The binder covers a patch of strands and loops on a DUF1508 domain-containing protein from Porticoccus, a surface that mixes hydrophobic side chains, exposed backbone and charged groups.

The target sequence is MSSSYELHKDNEGAFNFSLKTEDGETILVSKPYFSKGSAINDISELQHICNYENNYQRNVSDGNEHYFELQTPRRKIIGTSPMFSSAESMENAIGLAKSVGTTKVINTH

The starting design, a helical minibinder of 78 residues, is SYFERVFRALSEIKPNPSDEQLREVFEEVSEFLGRDAWRLYQRVRKELRKRRAEGGPAPVEVDESEIQEAVERLKKLA

Here is the predicted structure of the unmutated complex.
Amino acid sequence: MSSSYELHKDNEGAFNFSLKTEDGETILVSKPYFSKGSAINDISELQHICNYENNYQRNVSDGNEHYFELQTPRRKIIGTSPMFSSAESMENAIGLAKSVGTTKVINTH
Amino acid sequence: SYFERVFRALSEIKPNPSDEQLREVFEEVSEFLGRDAWRLYQRVRKELRKRRAEGGPAPVEVDESEIQEAVERLKKLA
Repeated sequence: MSSSYELHKDNEGAFNFSLKTEDGETILVSKPYFSKGSAINDISELQHICNYENNYQRNVSDGNEHYFELQTPRRKIIGTSPMFSSAESMENAIGLAKSVGTTKVINTH
Repeated sequence: SYFERVFRALSEIKPNPSDEQLREVFEEVSEFLGRDAWRLYQRVRKELRKRRAEGGPAPVEVDESEIQEAVERLKKLA
């Protein structure tokens, strides 16, 4: 299997996507969308911007866990990582996002 | 709160919009409301359903001009 964007409609009727490694690990997830088309448009933008270090915002949660947000050049948050117990794990996930976020594979469920 | 302002702006629209029309309104303004747009929509929908269950008016289909008025009111809150 290759790295992919997985797009699905959840039980509440929102469209969501996630970027996954070829092993199926989630690198980042989207916000909910009202339409499938809006989600696909943001996947397209993510594919074009994920290479650039300056688009990654590193954060620490209230629970002292690390995560990143991938932002457009205009600072719109377009993807959010899972929580990591260390900054090192978060940085490794950023590296993965940069390398596989350009995948053209989009699976709709 | 921001939810209360959003809800008050929508409640001034009469008649009470259907769940589908409410979704259409929030979809149109979602970029203006930011990343919380879906959550705000869900809270508004839940509150409207609660009020209907407590004896409030049944939802009715509102016309296009009322939908656009709702959209414009919500944009001003963003």

At the start, the binder's second and third helices lie around target Phe34, a loop residue, and further contacts reach target Glu12, Gly13, Ala14, Pro32, Lys76 and Ile77. All the complexes here are computed models, and the binding outcomes are predictions drawn from them rather than measurements. Each candidate makes its swaps in the parent sequence, meaning the best binder so far.

## Position 37

Does alanine 37 to phenylalanine leave binding unchanged? No, predicted binding goes down sharply. Ala37, in the binder's third helix, rests against target Phe34, whereas the candidate has no reliable placement on the target. A ring may need more room than the alanine's methyl group leaves.

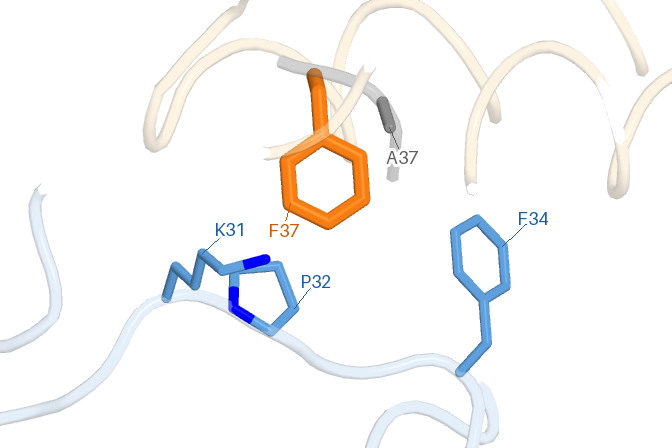
Alanine 37 to phenylalanine, with the old side chain in gray, the new one in orange, and target Lys31, Pro32 and Phe34 in blue. Only one of the repeated predictions is pictured each time, with dashes for its possible hydrogen bonds; a bond that most other predictions lack is treated as absent in the text.

## Positions 23 and 35

Is arginine 23 to proline, with arginine 35 to tyrosine, an upgrade? No, a large predicted downgrade. In the binder's second helix, Arg23 lies against target Phe34 and hydrogen-bonds to the backbone of target Gly13 and Phe34. Binder Arg35, in a loop, touches target Ile77. The candidate's pose is uncertain. Proline cannot donate those bonds and strains helices, though either swap could contribute.

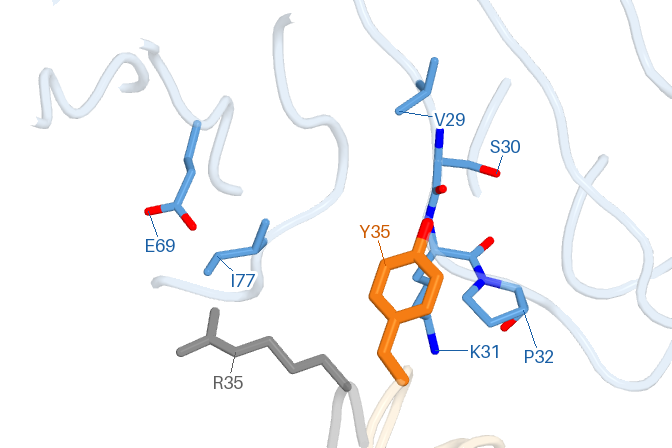
Arginine 35 to tyrosine, overlaid on the parent's pose near target Pro32, Glu69 and Ile77.

## Positions 27 and 63

What verdict describes the predicted effect on binding of glutamate 27 to aspartate plus aspartate 63 to threonine? None. The shorter acid at 27 still meets target Phe34, and loop position 63 makes no lasting target contact with either side chain. The parent sequence stays.

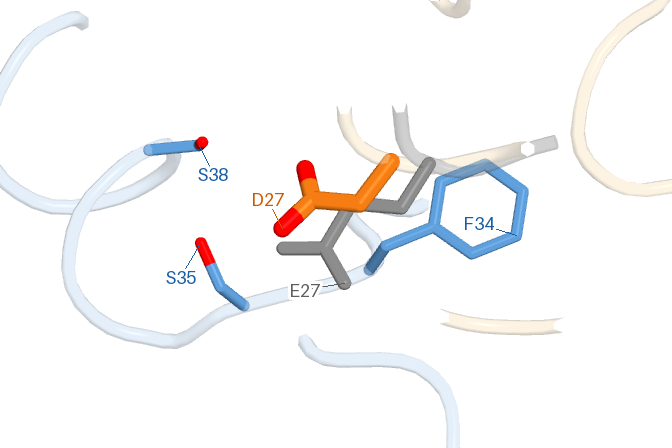
Glutamate 27 to aspartate, beside target Phe34, Ser35 and Ser38.

## Positions 23, 35 and 37

How would you describe the impact on binding of arginine 23 to histidine, arginine 35 to phenylalanine and alanine 37 to tryptophan? Strongly negative, by prediction. The old residues engage target Gly13, Phe34 and Ile77, but no dependable complex emerges with the new ones. Shorter reach at 23 and crowding at 37 are both plausible causes.

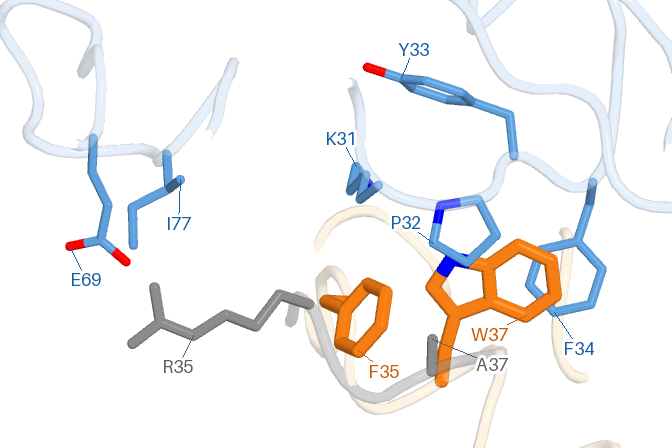
Arginine 35 to phenylalanine and alanine 37 to tryptophan, overlaid on the parent's pose near target Phe34, Glu69 and Ile77.

## Position 23

After arginine 23 to phenylalanine, does the binder hold the target more or less avidly? Far less avidly, the model suggests, and its placement becomes unclear. This single swap isolates Arg23. A phenyl ring could in principle pack against target Phe34, but it cannot replace the hydrogen bonds to the target backbone, which probably explains the loss.

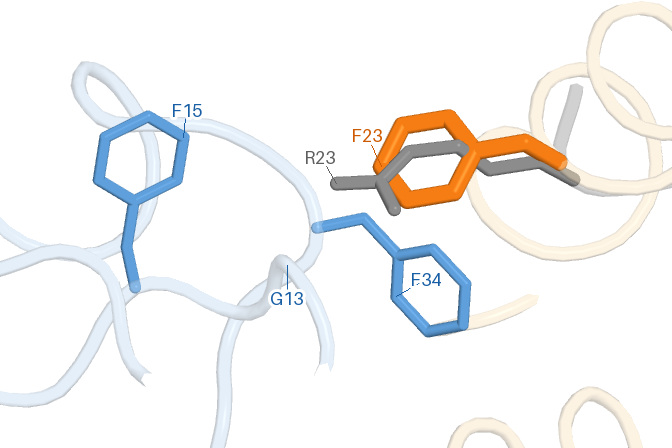
Arginine 23 to phenylalanine, with target Gly13, Phe15 and Phe34.

## Positions 27 and 37

Following glutamate 27 to tyrosine and alanine 37 to isoleucine, how does the candidate compare with the parent sequence? It is predicted to bind much worse. Both original residues touch target Phe34, and the candidate finds no convincing fit. Added bulk around that ring may be responsible, at either position or both.

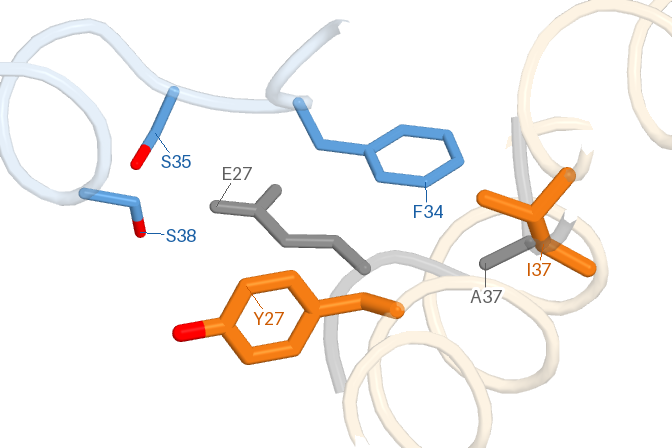
Glutamate 27 to tyrosine and alanine 37 to isoleucine, near target Phe34, Ser35 and Ser38.

## Positions 23 and 35

Does arginine 23 to lysine, with arginine 35 to phenylalanine, leave binding unchanged? No, computed binding goes down. The arginines' contacts with target Gly13, Phe34 and Ile77 give way to an uncertain arrangement. Lysine keeps the charge but lacks arginine's flat, branched hydrogen-bonding group, so charge alone may be insufficient, although the second swap clouds that reading.

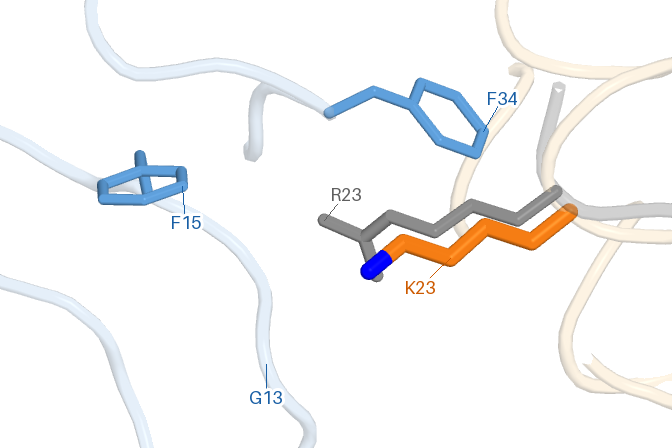
Arginine 23 to lysine, with target Gly13, Phe15 and Phe34.

## Position 35

Is arginine 35 to glycine an upgrade? No, more of a sidegrade in predicted binding, and it is not kept. Removing the side chain ends its packing against target Ile77 and puts no stable contact in its place. That interaction apparently contributes little here.

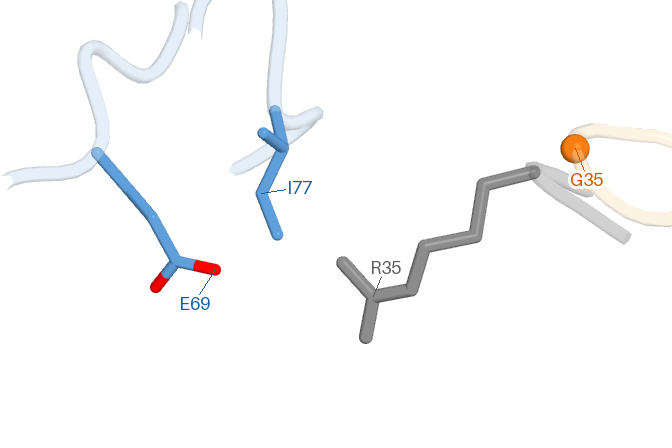
Arginine 35 to glycine, beside target Glu69 and Ile77.

## Positions 27 and 41

What is the expected consequence for binding of glutamate 27 to aspartate plus tyrosine 41 to phenylalanine? Improvement. Both swaps enter the parent sequence. Each position packs against target Phe34 before and after, so the contacts do not explain the gain. Since Asp27 appears earlier in a neutral pair, losing the hydroxyl at 41 may be what helps, but that swap is not tested alone.

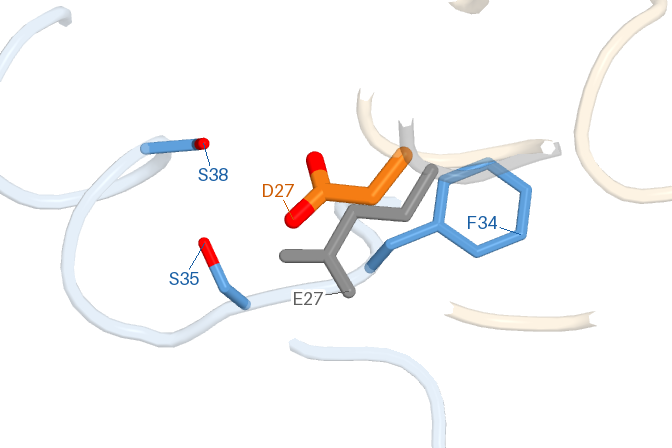
Glutamate 27 to aspartate, with target Phe34, Ser35 and Ser38.

## Position 23

What impact does arginine 23 to tyrosine have on binding? A heavily negative one, according to the prediction. Arginine's bonds to the backbone of target Gly13 and Phe34 go, and the candidate cannot be placed with confidence. Tyrosine's hydroxyl can donate a hydrogen bond, but on a rigid ring it seems a poor substitute.

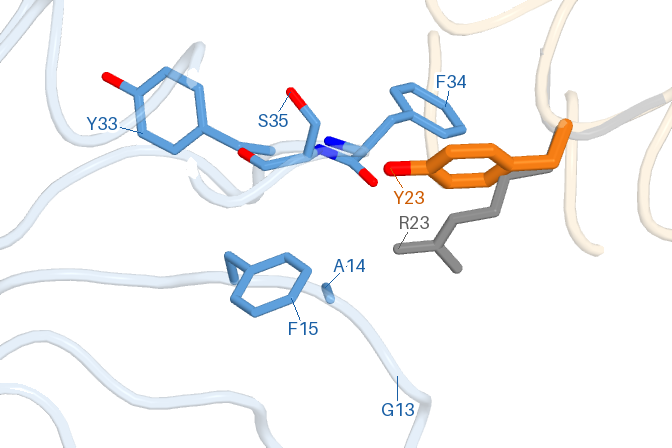
Arginine 23 to tyrosine, overlaid on the parent's pose near target Gly13, Phe15 and Phe34.

## Positions 23, 26 and 38

After arginine 23 to tyrosine, phenylalanine 26 to leucine and tryptophan 38 to phenylalanine, does the candidate bind more or less avidly? Much less avidly, as modelled. In the parent, Phe26 joins Arg23 against target Phe34, while Trp38 spreads over target Gly13, Ala14, Pro32 and Phe34. The candidate's pose is unresolved. Tyr23 alone is already very costly, so this says little about the other swaps.

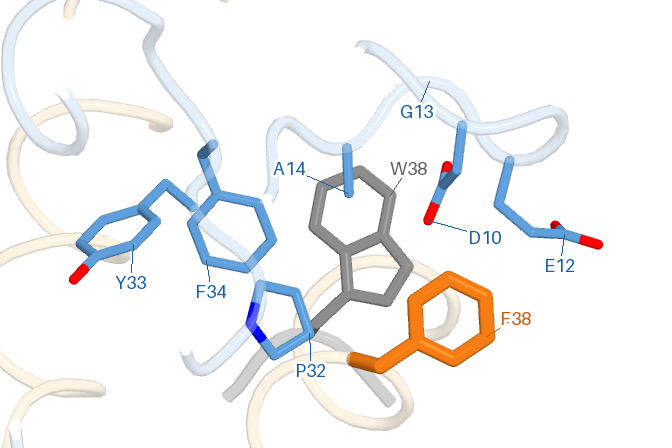
Tryptophan 38 to phenylalanine, near target Gly13, Ala14, Pro32 and Phe34.

## Positions 23 and 38

Following arginine 23 to glutamine and tryptophan 38 to serine, how does binding compare with that of the parent sequence? It is computed to be far worse, with no trustworthy pose. Glutamine may fall short of the target backbone that arginine reaches, and serine is probably too small to cover the patch beneath tryptophan. Their effects cannot be separated.

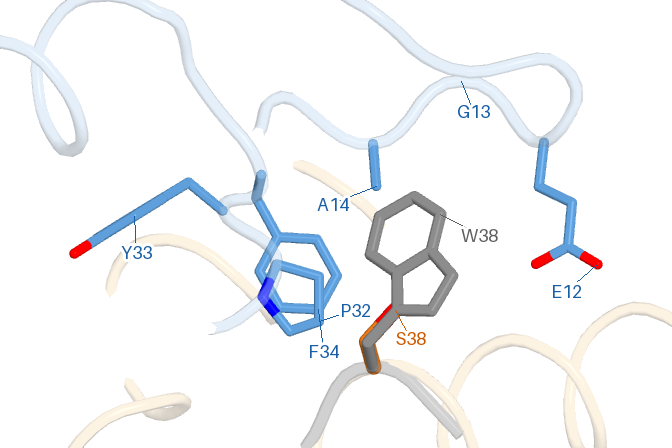
Tryptophan 38 to serine, overlaid on the parent's pose near target Gly13, Ala14, Pro32 and Phe34.

## Positions 23 and 26

Does arginine 23 to proline, with phenylalanine 26 to histidine, leave binding unchanged? No, predicted binding falls steeply. Both parent residues lean on target Phe34, and the candidate has no well-defined docking position. Proline removes arginine's hydrogen bonds and may distort the helix, while histidine brings polarity to a hydrophobic contact.

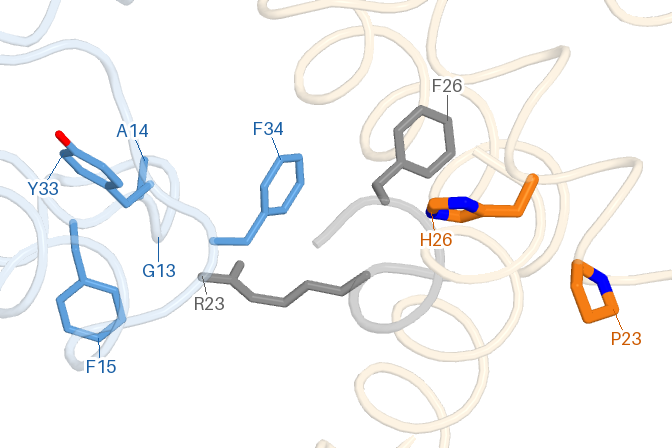
Arginine 23 to proline and phenylalanine 26 to histidine, overlaid on the parent's pose near target Gly13, Phe15 and Phe34.

## Position 30

Is serine 30 to aspartate an upgrade? Yes, a predicted upgrade, and it joins the parent sequence. Like serine, the aspartate in the second helix touches target Phe34, but its negative charge also forms a salt bridge with target Lys31. A helical turn away, binder Asp27 gains hydrogen bonds to target Ser35 and Ser38. The benefit probably comes from adding these polar links while preserving the packing.

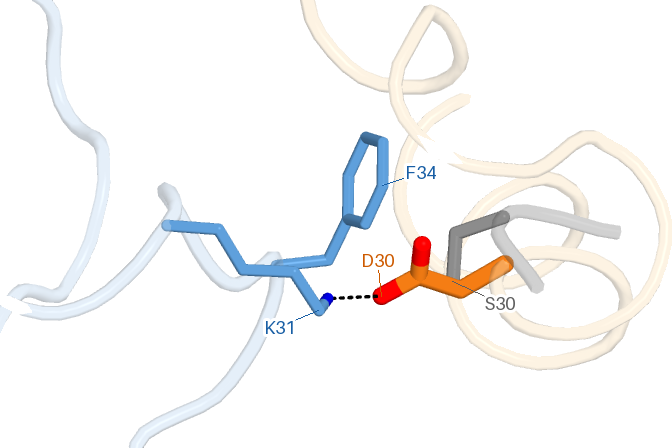
Serine 30 to aspartate, beside target Lys31 and Phe34.

## Positions 26, 38 and 41

Which word sums up predicted binding after phenylalanine 26 to leucine, tryptophan 38 to phenylalanine and phenylalanine 41 to tyrosine? Decline, and a large one. All three positions still meet target Phe34, and the smaller ring at 38 retains target Ala14 and Pro32 but loses Gly13. Thinner packing and the restored hydroxyl at 41 may each contribute.

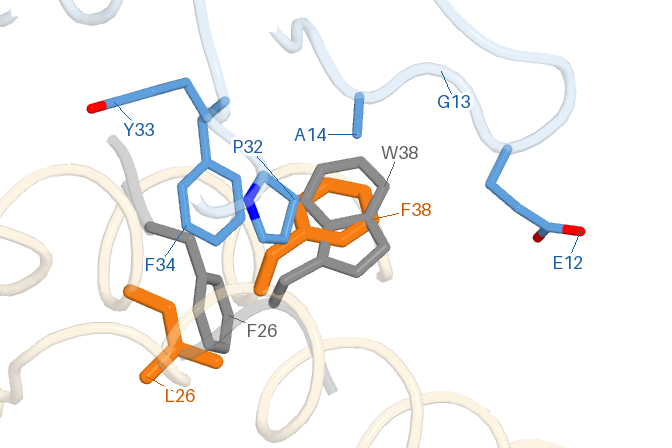
Tryptophan 38 to phenylalanine and phenylalanine 26 to leucine, near target Gly13, Ala14, Pro32 and Phe34.

## Positions 21 and 42

How would you describe the impact on binding of glutamine 21 to serine and glutamine 42 to lysine? Positive, the prediction says, and both carry forward. Position 21 has no persistent target contact either way. At 42, in the third helix, a hydrogen bond to target Glu12 becomes a salt bridge. That pairing of opposite charges is the likelier cause, though the swaps are only tested together.

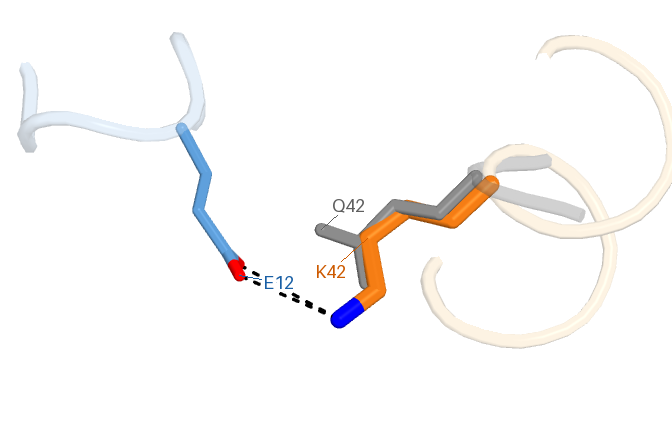
Glutamine 42 to lysine, beside target Glu12.

## Positions 11, 28 and 31

After serine 11 to threonine, glutamate 28 to leucine and glutamate 31 to aspartate, does the candidate bind more or less avidly? More avidly, as computed, and all three are kept. Positions 11 and 28 form no steady target contacts before or after. Binder Glu31 pairs with target Lys76 in the starting design but no longer does so in the parent. Asp31 restores that salt bridge and packs against the lysine, while binder Lys42 gains packing against target Glu12. These contacts may explain the gain, but no swap can take sole credit.

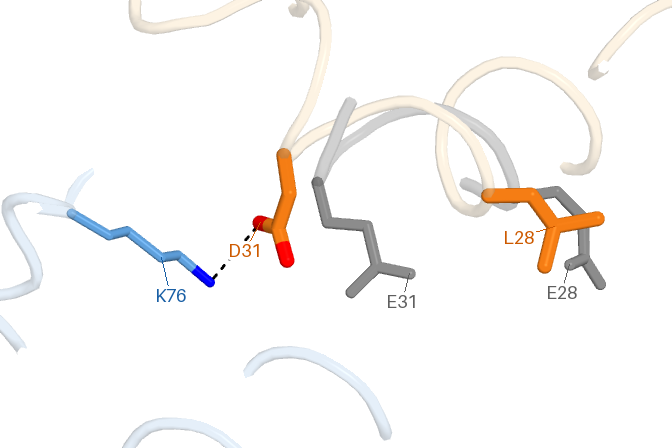
Glutamate 31 to aspartate and glutamate 28 to leucine, with target Lys76.

## What the target wants

This last candidate is the best overall, with a confidently modelled interface and far better predicted binding than the start.

Its sequence is SYFERVFRALTEIKPNPSDESLREVFDLVDDFLGRDAWRLFKRVRKELRKRRAEGGPAPVEVDESEIQEAVERLKKLA

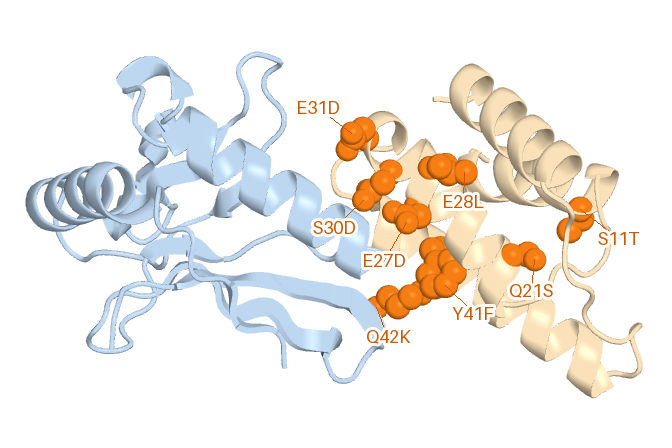
The whole final complex, with the target in pale blue, the binder in pale orange and the side chains that differ from the start as orange spheres.

The predictions favor a binder that surrounds target Phe34, here using Arg23, Phe26, Asp27, Asp30, Ala37, Trp38 and Phe41. The clearest preferences are for arginine at 23, which combines packing with hydrogen bonds to the target backbone, and for a small residue at 37. Phenylalanines at 26 and 41 and a broad tryptophan at 38 are also favored, though that evidence comes from combined swaps.

Around this core, the models favor complementary polar groups. Binder Asp30 pairs with target Lys31, binder Asp31 with target Lys76 and binder Lys42 with target Glu12, while binder Asp27 hydrogen-bonds to target Ser35 and Ser38. Of these, only Asp30 shows its benefit as a single swap. Binder Arg35 ends up bridging to target Glu69, yet its earlier removal makes little difference.

The predictions argue against replacing Arg23, putting bulk at 37, or shrinking the side chains at 26 and 38 while returning tyrosine to 41. They favor keeping the close fit around target Phe34 and matching the charges at its rim.